# A nanobody against HypA: reading the interface residue by residue

An arginine stands out from a helix of the hydrogenase maturation factor HypA, with hydrophobic residues around it and a β-strand alongside. This patch of the Frankiaceae protein is the target site for a nanobody (VHH) of 113 residues. All structures and binding effects described here are predicted by computation, and none is measured in a laboratory.

Target sequence: MHEMGVTTEIVERVSDRLASAAPPGAKVAAVRLEIGRLSGYTAESVRGCFELAAAGTPLEGARLDVTEPAGHGTCRTCGHAVDVADPLATCPSCGGTDLMVQDGQQLRVLGVELAPDAPAANRAGSG

Starting nanobody: EVQLVESGGGVVQPGGSLRLSCVASRILSSSNPIAWYRQTPGNQRDWLATILSDGLTFYADSVKGRFTVSRDNAKNTVYLQMNSLRPEDTALYYCRDNKPDYWGQGTLVTVSS

This is the structural model for those sequences.
Amino acid sequence: MHEMGVTTEIVERVSDRLASAAPPGAKVAAVRLEIGRLSGYTAESVRGCFELAAAGTPLEGARLDVTEPAGHGTCRTCGHAVDVADPLATCPSCGGTDLMVQDGQQLRVLGVELAPDAPAANRAGSG
Amino acid sequence: EVQLVESGGGVVQPGGSLRLSCVASRILSSSNPIAWYRQTPGNQRDWLATILSDGLTFYADSVKGRFTVSRDNAKNTVYLQMNSLRPEDTALYYCRDNKPDYWGQGTLVTVSS
Repeated sequence: MHEMGVTTEIVERVSDRLASAAPPGAKVAAVRLEIGRLSGYTAESVRGCFELAAAGTPLEGARLDVTEPAGHGTCRTCGHAVDVADPLATCPSCGGTDLMVQDGQQLRVLGVELAPDAPAANRAGSG
Repeated sequence: EVQLVESGGGVVQPGGSLRLSCVASRILSSSNPIAWYRQTPGNQRDWLATILSDGLTFYADSVKGRFTVSRDNAKNTVYLQMNSLRPEDTALYYCRDNKPDYWGQGTLVTVSS
């Protein structure tokens, strides 16, 4: 399953890298995910899979913060820059359909926020 | 062997912004996470954020939403963008390469009215 497979890989990669990237015993509060509008995934479909894939991992209960940027392209007919929000976009300057898409197909993790059990978040008055 | 040099520190008013840079002397490999730490006058080094070579980032709760780490592999540079700075952010800021364990010399950030 495409969404579940990708989401499982994200959870595994974050979990595997957590020990080298953060202090011992860290838990994840949120994952920041970028889903390009031309990727074929949606925030809704990925969030559903994420909850399932994260169970039993350090990411269990973490929220998924998603952004869905449009792609950037160039019209091959008139040369103007075009924001491409879906695969059926046309050039707003000339109506051309031959768009050279430069990005917008990505699915990537931008960042991971850890849970607040760190000493800095808990101002202890005693040892 | 990697040498790391921090820069961009300075004096800023509360609510202000600074961007710190961490320049590596050699090309950063895909296995070299670069982390930002700070050391407060109370002599504790606190982990703030880590960035991997593929751009994956990890943030401590204390700085989430205010600090953003990024990297430019072509320049062998990692950045820490600090926004909404508070007096409590006053510290000596270090970058660290965990493989092997190298630290920069630090750059001082002072947030004061």

Numbering is sequential along each chain and follows no antibody scheme. Mutations are always in the binder. Each mutant is built from the best design so far, called the baseline, and compared with it.

In the starting model, the binder's CDR2 lies against the target's helix, which carries that arginine, R17, along with R13, V14, L18 and A21. CDR2 also pairs with the target's strand from V109 to L114 through backbone hydrogen bonds. Framework residues and CDR3 add contacts around the sides.

## CDR2 between helix and strand

The first mutant is T50Y. The binder's T50 rests against the target's A21 and hydrogen-bonds to its backbone. The mutant scores below the baseline, and no reliable binding pose emerges. Tyrosine keeps a hydroxyl but holds it at the far end of a ring, probably too far out for a position so close to the helix.

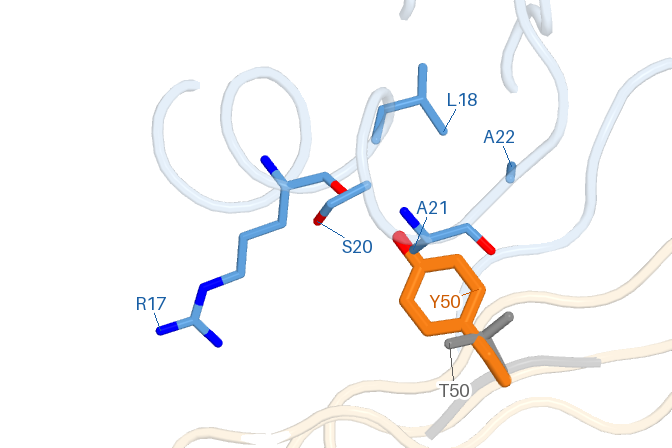
T50Y overlaid on the baseline pose, with the old side chain in gray, the new one in orange and target residues R17, L18, S20, A21 and A22 in blue. In every panel, a dashed line is a polar contact in that particular model; a bond that most other predictions lack is treated as absent in the text.

Y59P alters a CDR2 residue whose backbone hydrogen-bonds to the target's V112 and L114. It is predicted to be harmful, leaving the complex without a well-defined arrangement. Proline has no amide hydrogen to donate and restricts the backbone, so it likely interrupts the pairing of the strands.

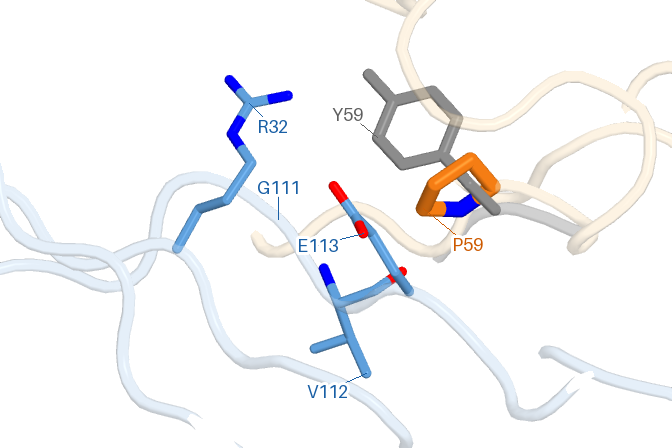
Y59P overlaid on the baseline pose, with target residues R32, G111, V112 and E113.

Next comes F58A. The ring of F58 bridges the target's helix and strand, touching V14, R17, L18, A21 and V112. This mutant scores below the baseline and cannot be placed on the target with confidence. A methyl group presumably leaves most of that hydrophobic space empty.

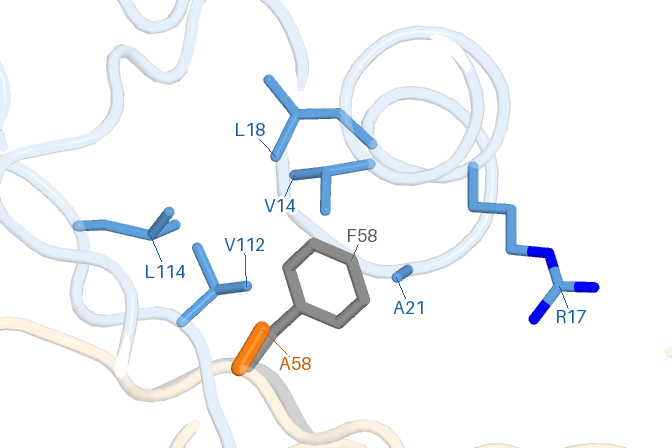
F58A overlaid on the baseline pose, among target residues V14, R17, L18, A21, V112 and L114.

In L56F, an aromatic ring replaces the leucine that lies against V109 of the target's strand. The mutation is predicted to be harmful, and the pose becomes uncertain. Both residues are hydrophobic, so size or shape is the likelier problem.

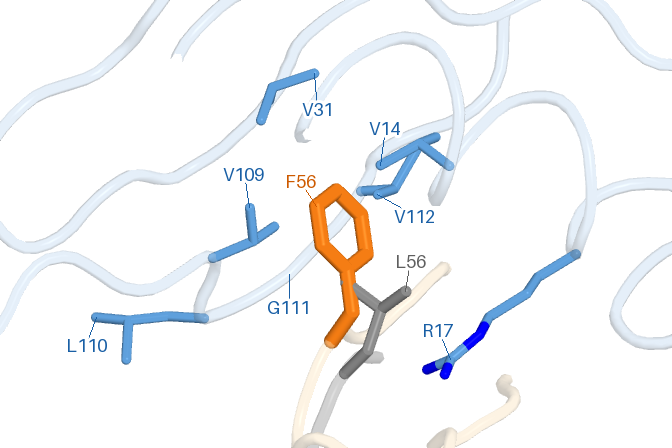
L56F overlaid on the baseline pose, near target residues V14, R17, V109, G111 and V112.

Y59M puts a flexible, nonpolar side chain on the residue that pairs with the target's V112 and L114. It scores far above the baseline and becomes the new one. M59 keeps the same backbone bonds. Elsewhere, the binder's L56 now reaches the target's G111, and its Y37 touches A124 in the target's C-terminal tail. Methionine may let the paired strands settle more easily, but these modest contact changes do not explain so large a gain.

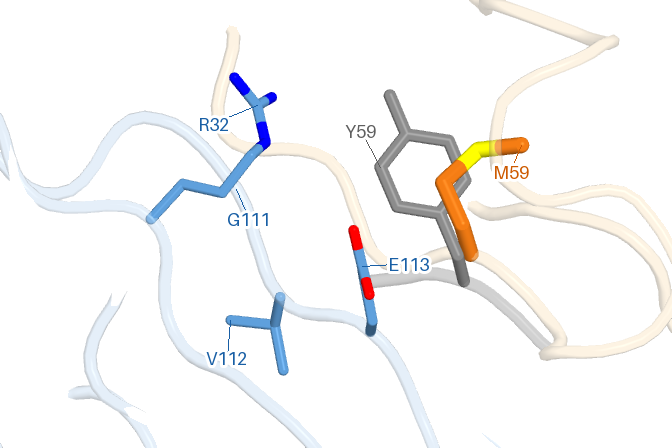
Y59M beside target residues R32, G111, V112 and E113.

L56I exchanges the leucine, now touching the target's V109 and G111, for its isomer. The mutation is predicted to be helpful, so the baseline becomes Y59M/L56I. I56 touches only V109, while the neighboring T57 gains a backbone-to-backbone hydrogen bond with the target's L110. Isoleucine branches at its β carbon and favors extended backbones, which may improve the strand pairing while preserving a hydrophobic contact.

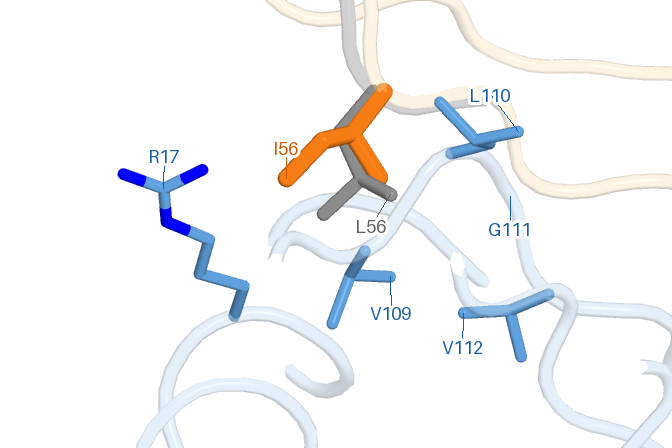
L56I with target residues R17, V109, L110, G111 and V112.

I56R introduces a long, positively charged side chain where isoleucine meets the target's V109. The score falls far below the baseline, and no dependable pose is found. Arginine is a poor partner for valine, and it may also be repelled by the target's nearby R13 and R17.

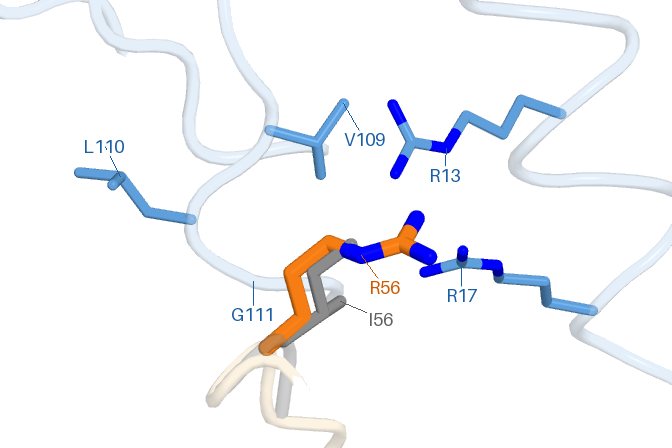
I56R overlaid on the baseline pose, near target residues R13, R17, V109, L110 and G111.

F58P replaces the ring that, in this baseline, sits among the target's R17, L18, A21 and V112. It is predicted to be very harmful, with no settled placement of the binder. Proline probably costs twice, removing the aromatic packing and distorting the backbone between the strand-pairing residues T57 and M59.

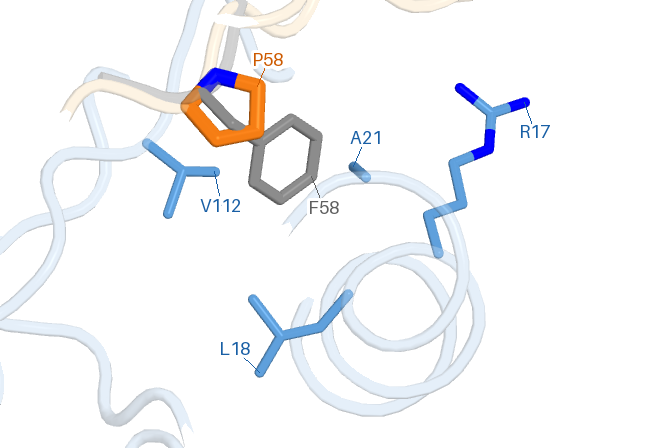
F58P overlaid on the baseline pose, among target residues R17, L18, A21 and V112.

## CDR3 and the CDR2 turn

R96S shortens a CDR3 residue that only grazes S126 and G127 at the end of the target's tail. The mutant scores about level with the baseline and is not carried forward. S96 hydrogen-bonds to the target's R123, and the pose shifts. The tail is probably mobile, so trading one contact with it for another may count for little.

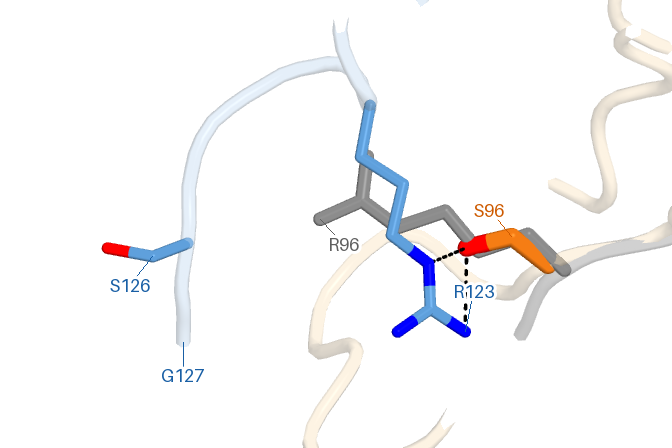
R96S with target residues R123, S126 and G127.

G55H adds a side chain in the CDR2 turn, where glycine makes only glancing contact with the target's L110. This one scores below the baseline. H55 is just as marginal against L110, although the binder's N98 regains a hydrogen bond to the backbone of the target's S20. The contacts do not account for the loss. One possibility is that the turn needs backbone angles that glycine adopts most easily.

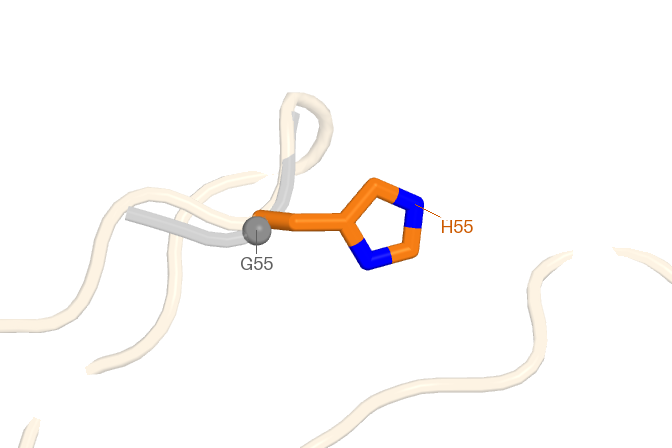
G55H, with no target residue near enough to be drawn.

## The paired strands and the target's tail

M59Y restores the original tyrosine, now alongside I56, at the position whose backbone bonds to the target's V112 and L114. The mutation is predicted to be strongly harmful, and the model no longer settles on a pose. This agrees with the earlier comparison of the two residues. Even where the recognized contacts are all backbone, the side chain can matter.

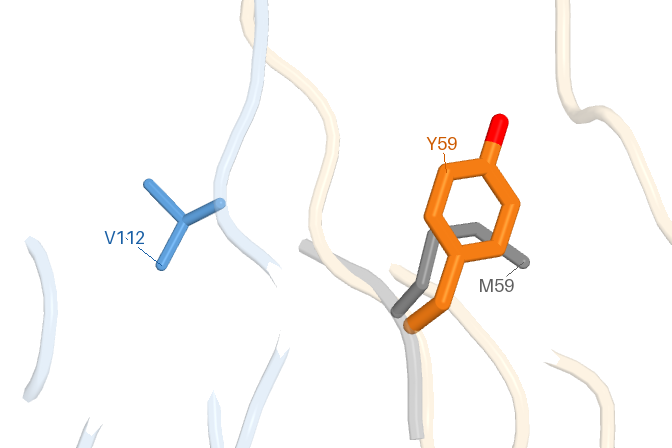
M59Y overlaid on the baseline pose, beside target residue V112.

I56T places a smaller, polar residue at the contact with the target's V109. It scores far below the baseline. The binder takes a different pose, in which T56 has no consistent partner on the target. Threonine is β-branched like isoleucine, so branching alone is evidently not enough, and the position seems to need nonpolar bulk too.

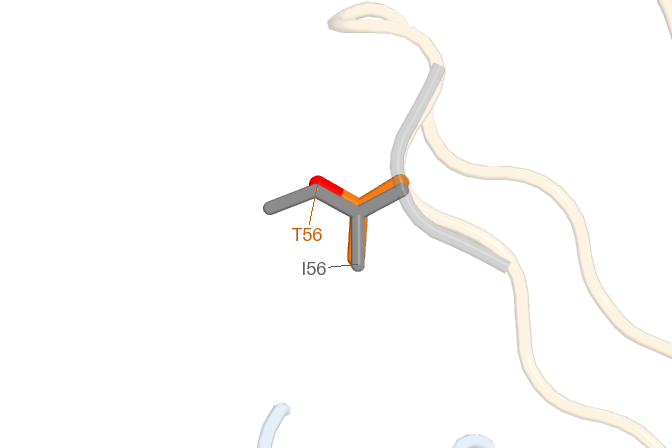
I56T with the two designs superimposed and no target residue near enough to be drawn.

R96W swaps the CDR3 arginine that brushes the target's S126 and G127 for the largest aromatic residue. The prediction is that this is harmful. W96 makes no lasting contact with the target. Since serine is tolerated here, the cost more likely comes from accommodating tryptophan than from losing arginine, though the contacts do not show how.

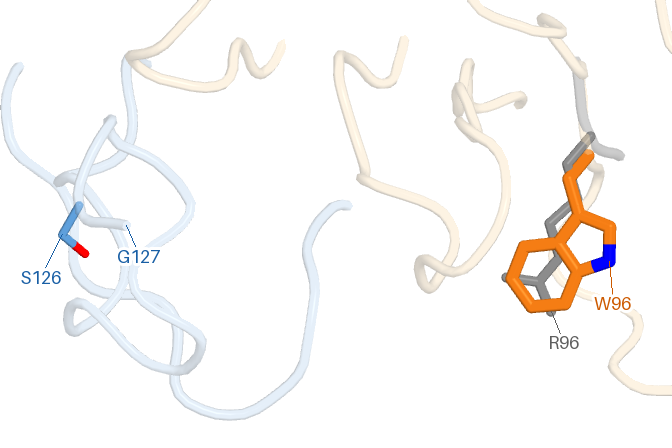
R96W near target residues S126 and G127.

F58Y adds a single hydroxyl to the ring lying against the target's R17, L18, A21 and V112. The mutant scores far below the baseline. The binder moves to another part of the target, where Y58 touches R76, T77, C78 and G79 and hydrogen-bonds to the backbone of R76. The original pocket probably has neither room nor a polar partner for the hydroxyl, and the new contacts do not make up for leaving it.

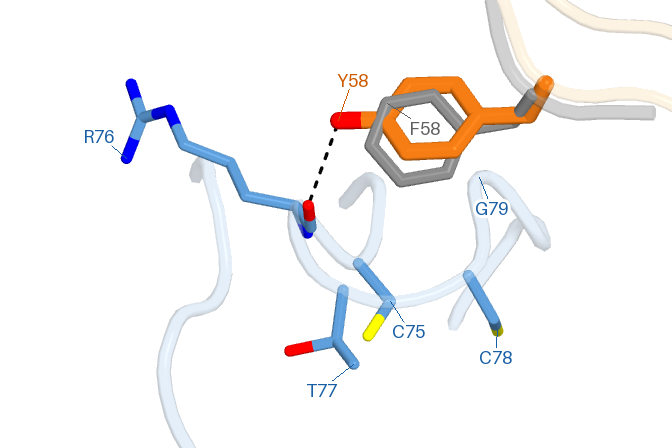
F58Y with the two designs superimposed, beside target residues C75, R76, T77, C78 and G79.

D101A removes a negative charge from CDR3, at a residue in faint contact with the target's S126. It is predicted to be harmless but no help, and the baseline keeps D101. A101 has no regular contact with the target. As with R96S, a light touch on the tail appears dispensable.

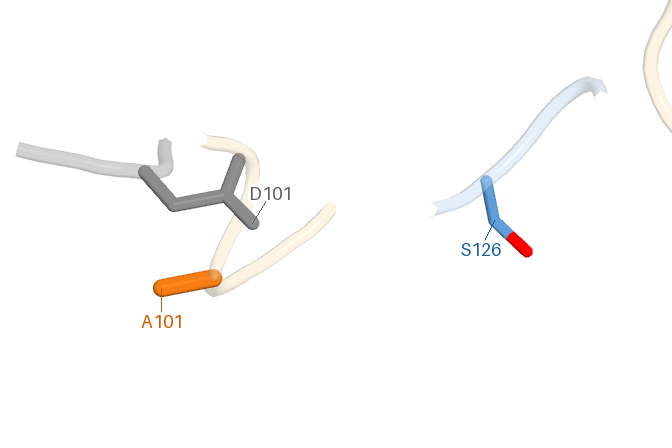
D101A near target residue S126.

F58G removes the whole side chain from between the target's R17, L18, A21 and V112. Its score lies far below the baseline, and no convincing pose remains. Glycine presumably empties the pocket and loosens the strand. Together with alanine, proline and tyrosine, it points to a need for a large, wholly nonpolar side chain of the right length.

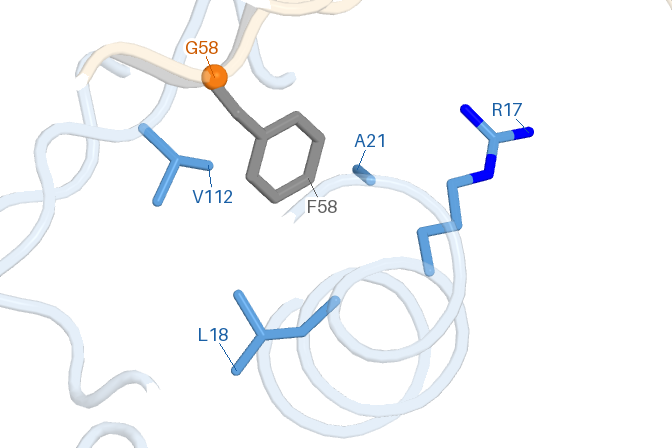
F58G overlaid on the baseline pose, among target residues R17, L18, A21 and V112.

I56F tests phenylalanine against the target's V109 again, this time with M59 present. The mutation is predicted to be very harmful. F56 spreads across the target's V14, R17, V109, G111 and V112, and the rest of the interface rearranges. The binder's F58 reaches the target's L114, while its D61 gains a backbone bond to L114 but approaches the like-charged E113. The binder's W47 loses the target's A22 and P23, and T50 loses its bond to A21. The ring seems to lever the binder away from the end of the helix, so more contacts at one residue come with a poorer fit overall.

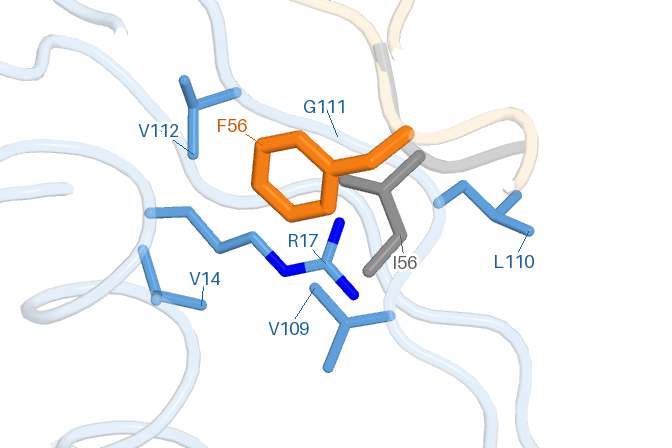
I56F among target residues V14, R17, V109, L110, G111 and V112.

## Beside the target's arginines

L52D puts a carboxylate in CDR2 where leucine leans on the target's R17. It scores above the baseline and is carried forward. D52 forms a salt bridge with R17, and the binder's N98 again hydrogen-bonds to the backbone of the target's S20. The likely benefit is charge complementarity. R17 now meets both D52 and D54 of the binder, while F58 continues to pack against it.

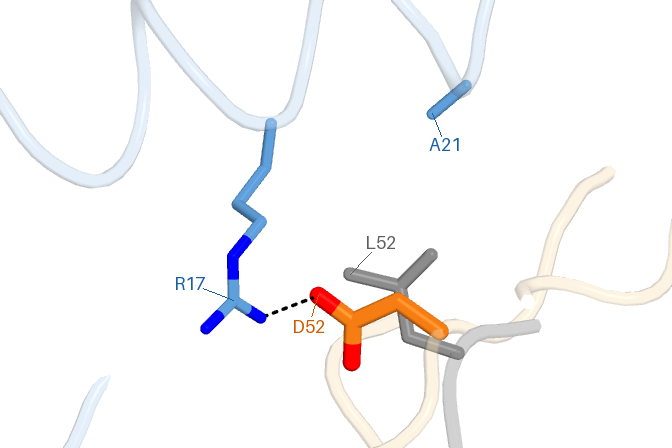
L52D with target residues R17 and A21.

T57L replaces a threonine that hydrogen-bonds to the target's R32 and pairs through its backbone with L110 and V112. The mutant is predicted to be harmful. L57 keeps the backbone pairing but loses the bond to R32, and the binder's R45 picks up a contact with A124 in the target's tail. The missing hydroxyl is a plausible cause, perhaps together with leucine's weaker preference for a strand.

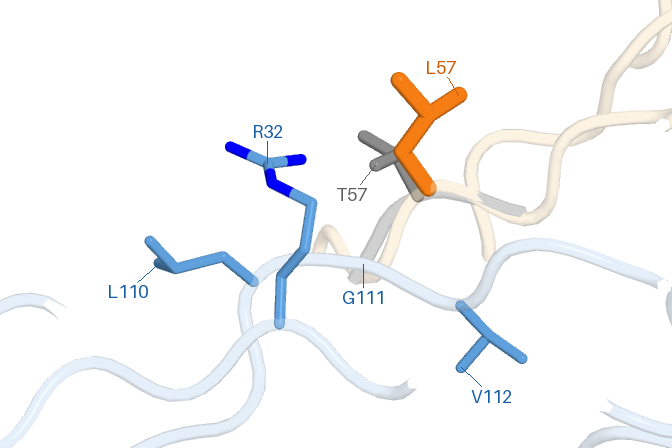
T57L with target residues R32, L110, G111 and V112.

## The whole interface

The best design overall is L52D/L56I/Y59M. It scores far above the starting nanobody, and its interface is predicted with confidence.

Final nanobody: EVQLVESGGGVVQPGGSLRLSCVASRILSSSNPIAWYRQTPGNQRDWLATIDSDGITFMADSVKGRFTVSRDNAKNTVYLQMNSLRPEDTALYYCRDNKPDYWGQGTLVTVSS

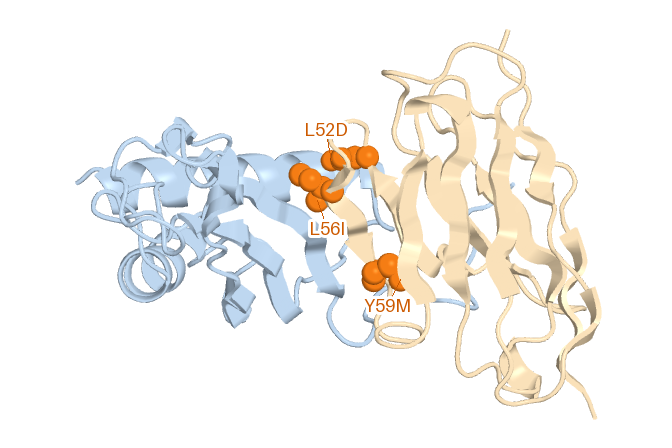
The final complex, with the target in pale blue, the binder in pale orange and the side chains that differ from the start as orange spheres.

The predictions favor a binder that pairs a strand with the target's L110, V112 and L114 while filling the hydrophobic space between that strand and the helix. Phenylalanine at binder position 58 outperforms every replacement tried, including tyrosine. Position 56 does best with a medium-sized aliphatic residue against the target's V109, preferably isoleucine. Position 59 favors methionine over tyrosine and needs a backbone able to pair. Threonine is preferred at 57, where it reaches the target's R32, and at 50, close against the target's A21. Glycine is preferred to histidine at 55.

Around this core, the predictions favor acidic side chains facing the target's basic helix, with D52 at R17 and D54 at both R13 and R17. The binder's W47 covers the target's A21, A22, P23 and L114, and its K64 forms a salt bridge with E113, although D54, W47 and K64 are untested by mutation.

The changes to avoid are proline in the pairing strand, aromatic rings at 50, 56 or 96, a polar or positive residue at 56, and any shrinking or added hydroxyl at 58. Contacts with the target's tail appear to offer little compared with a close fit of CDR2 to the helix and strand.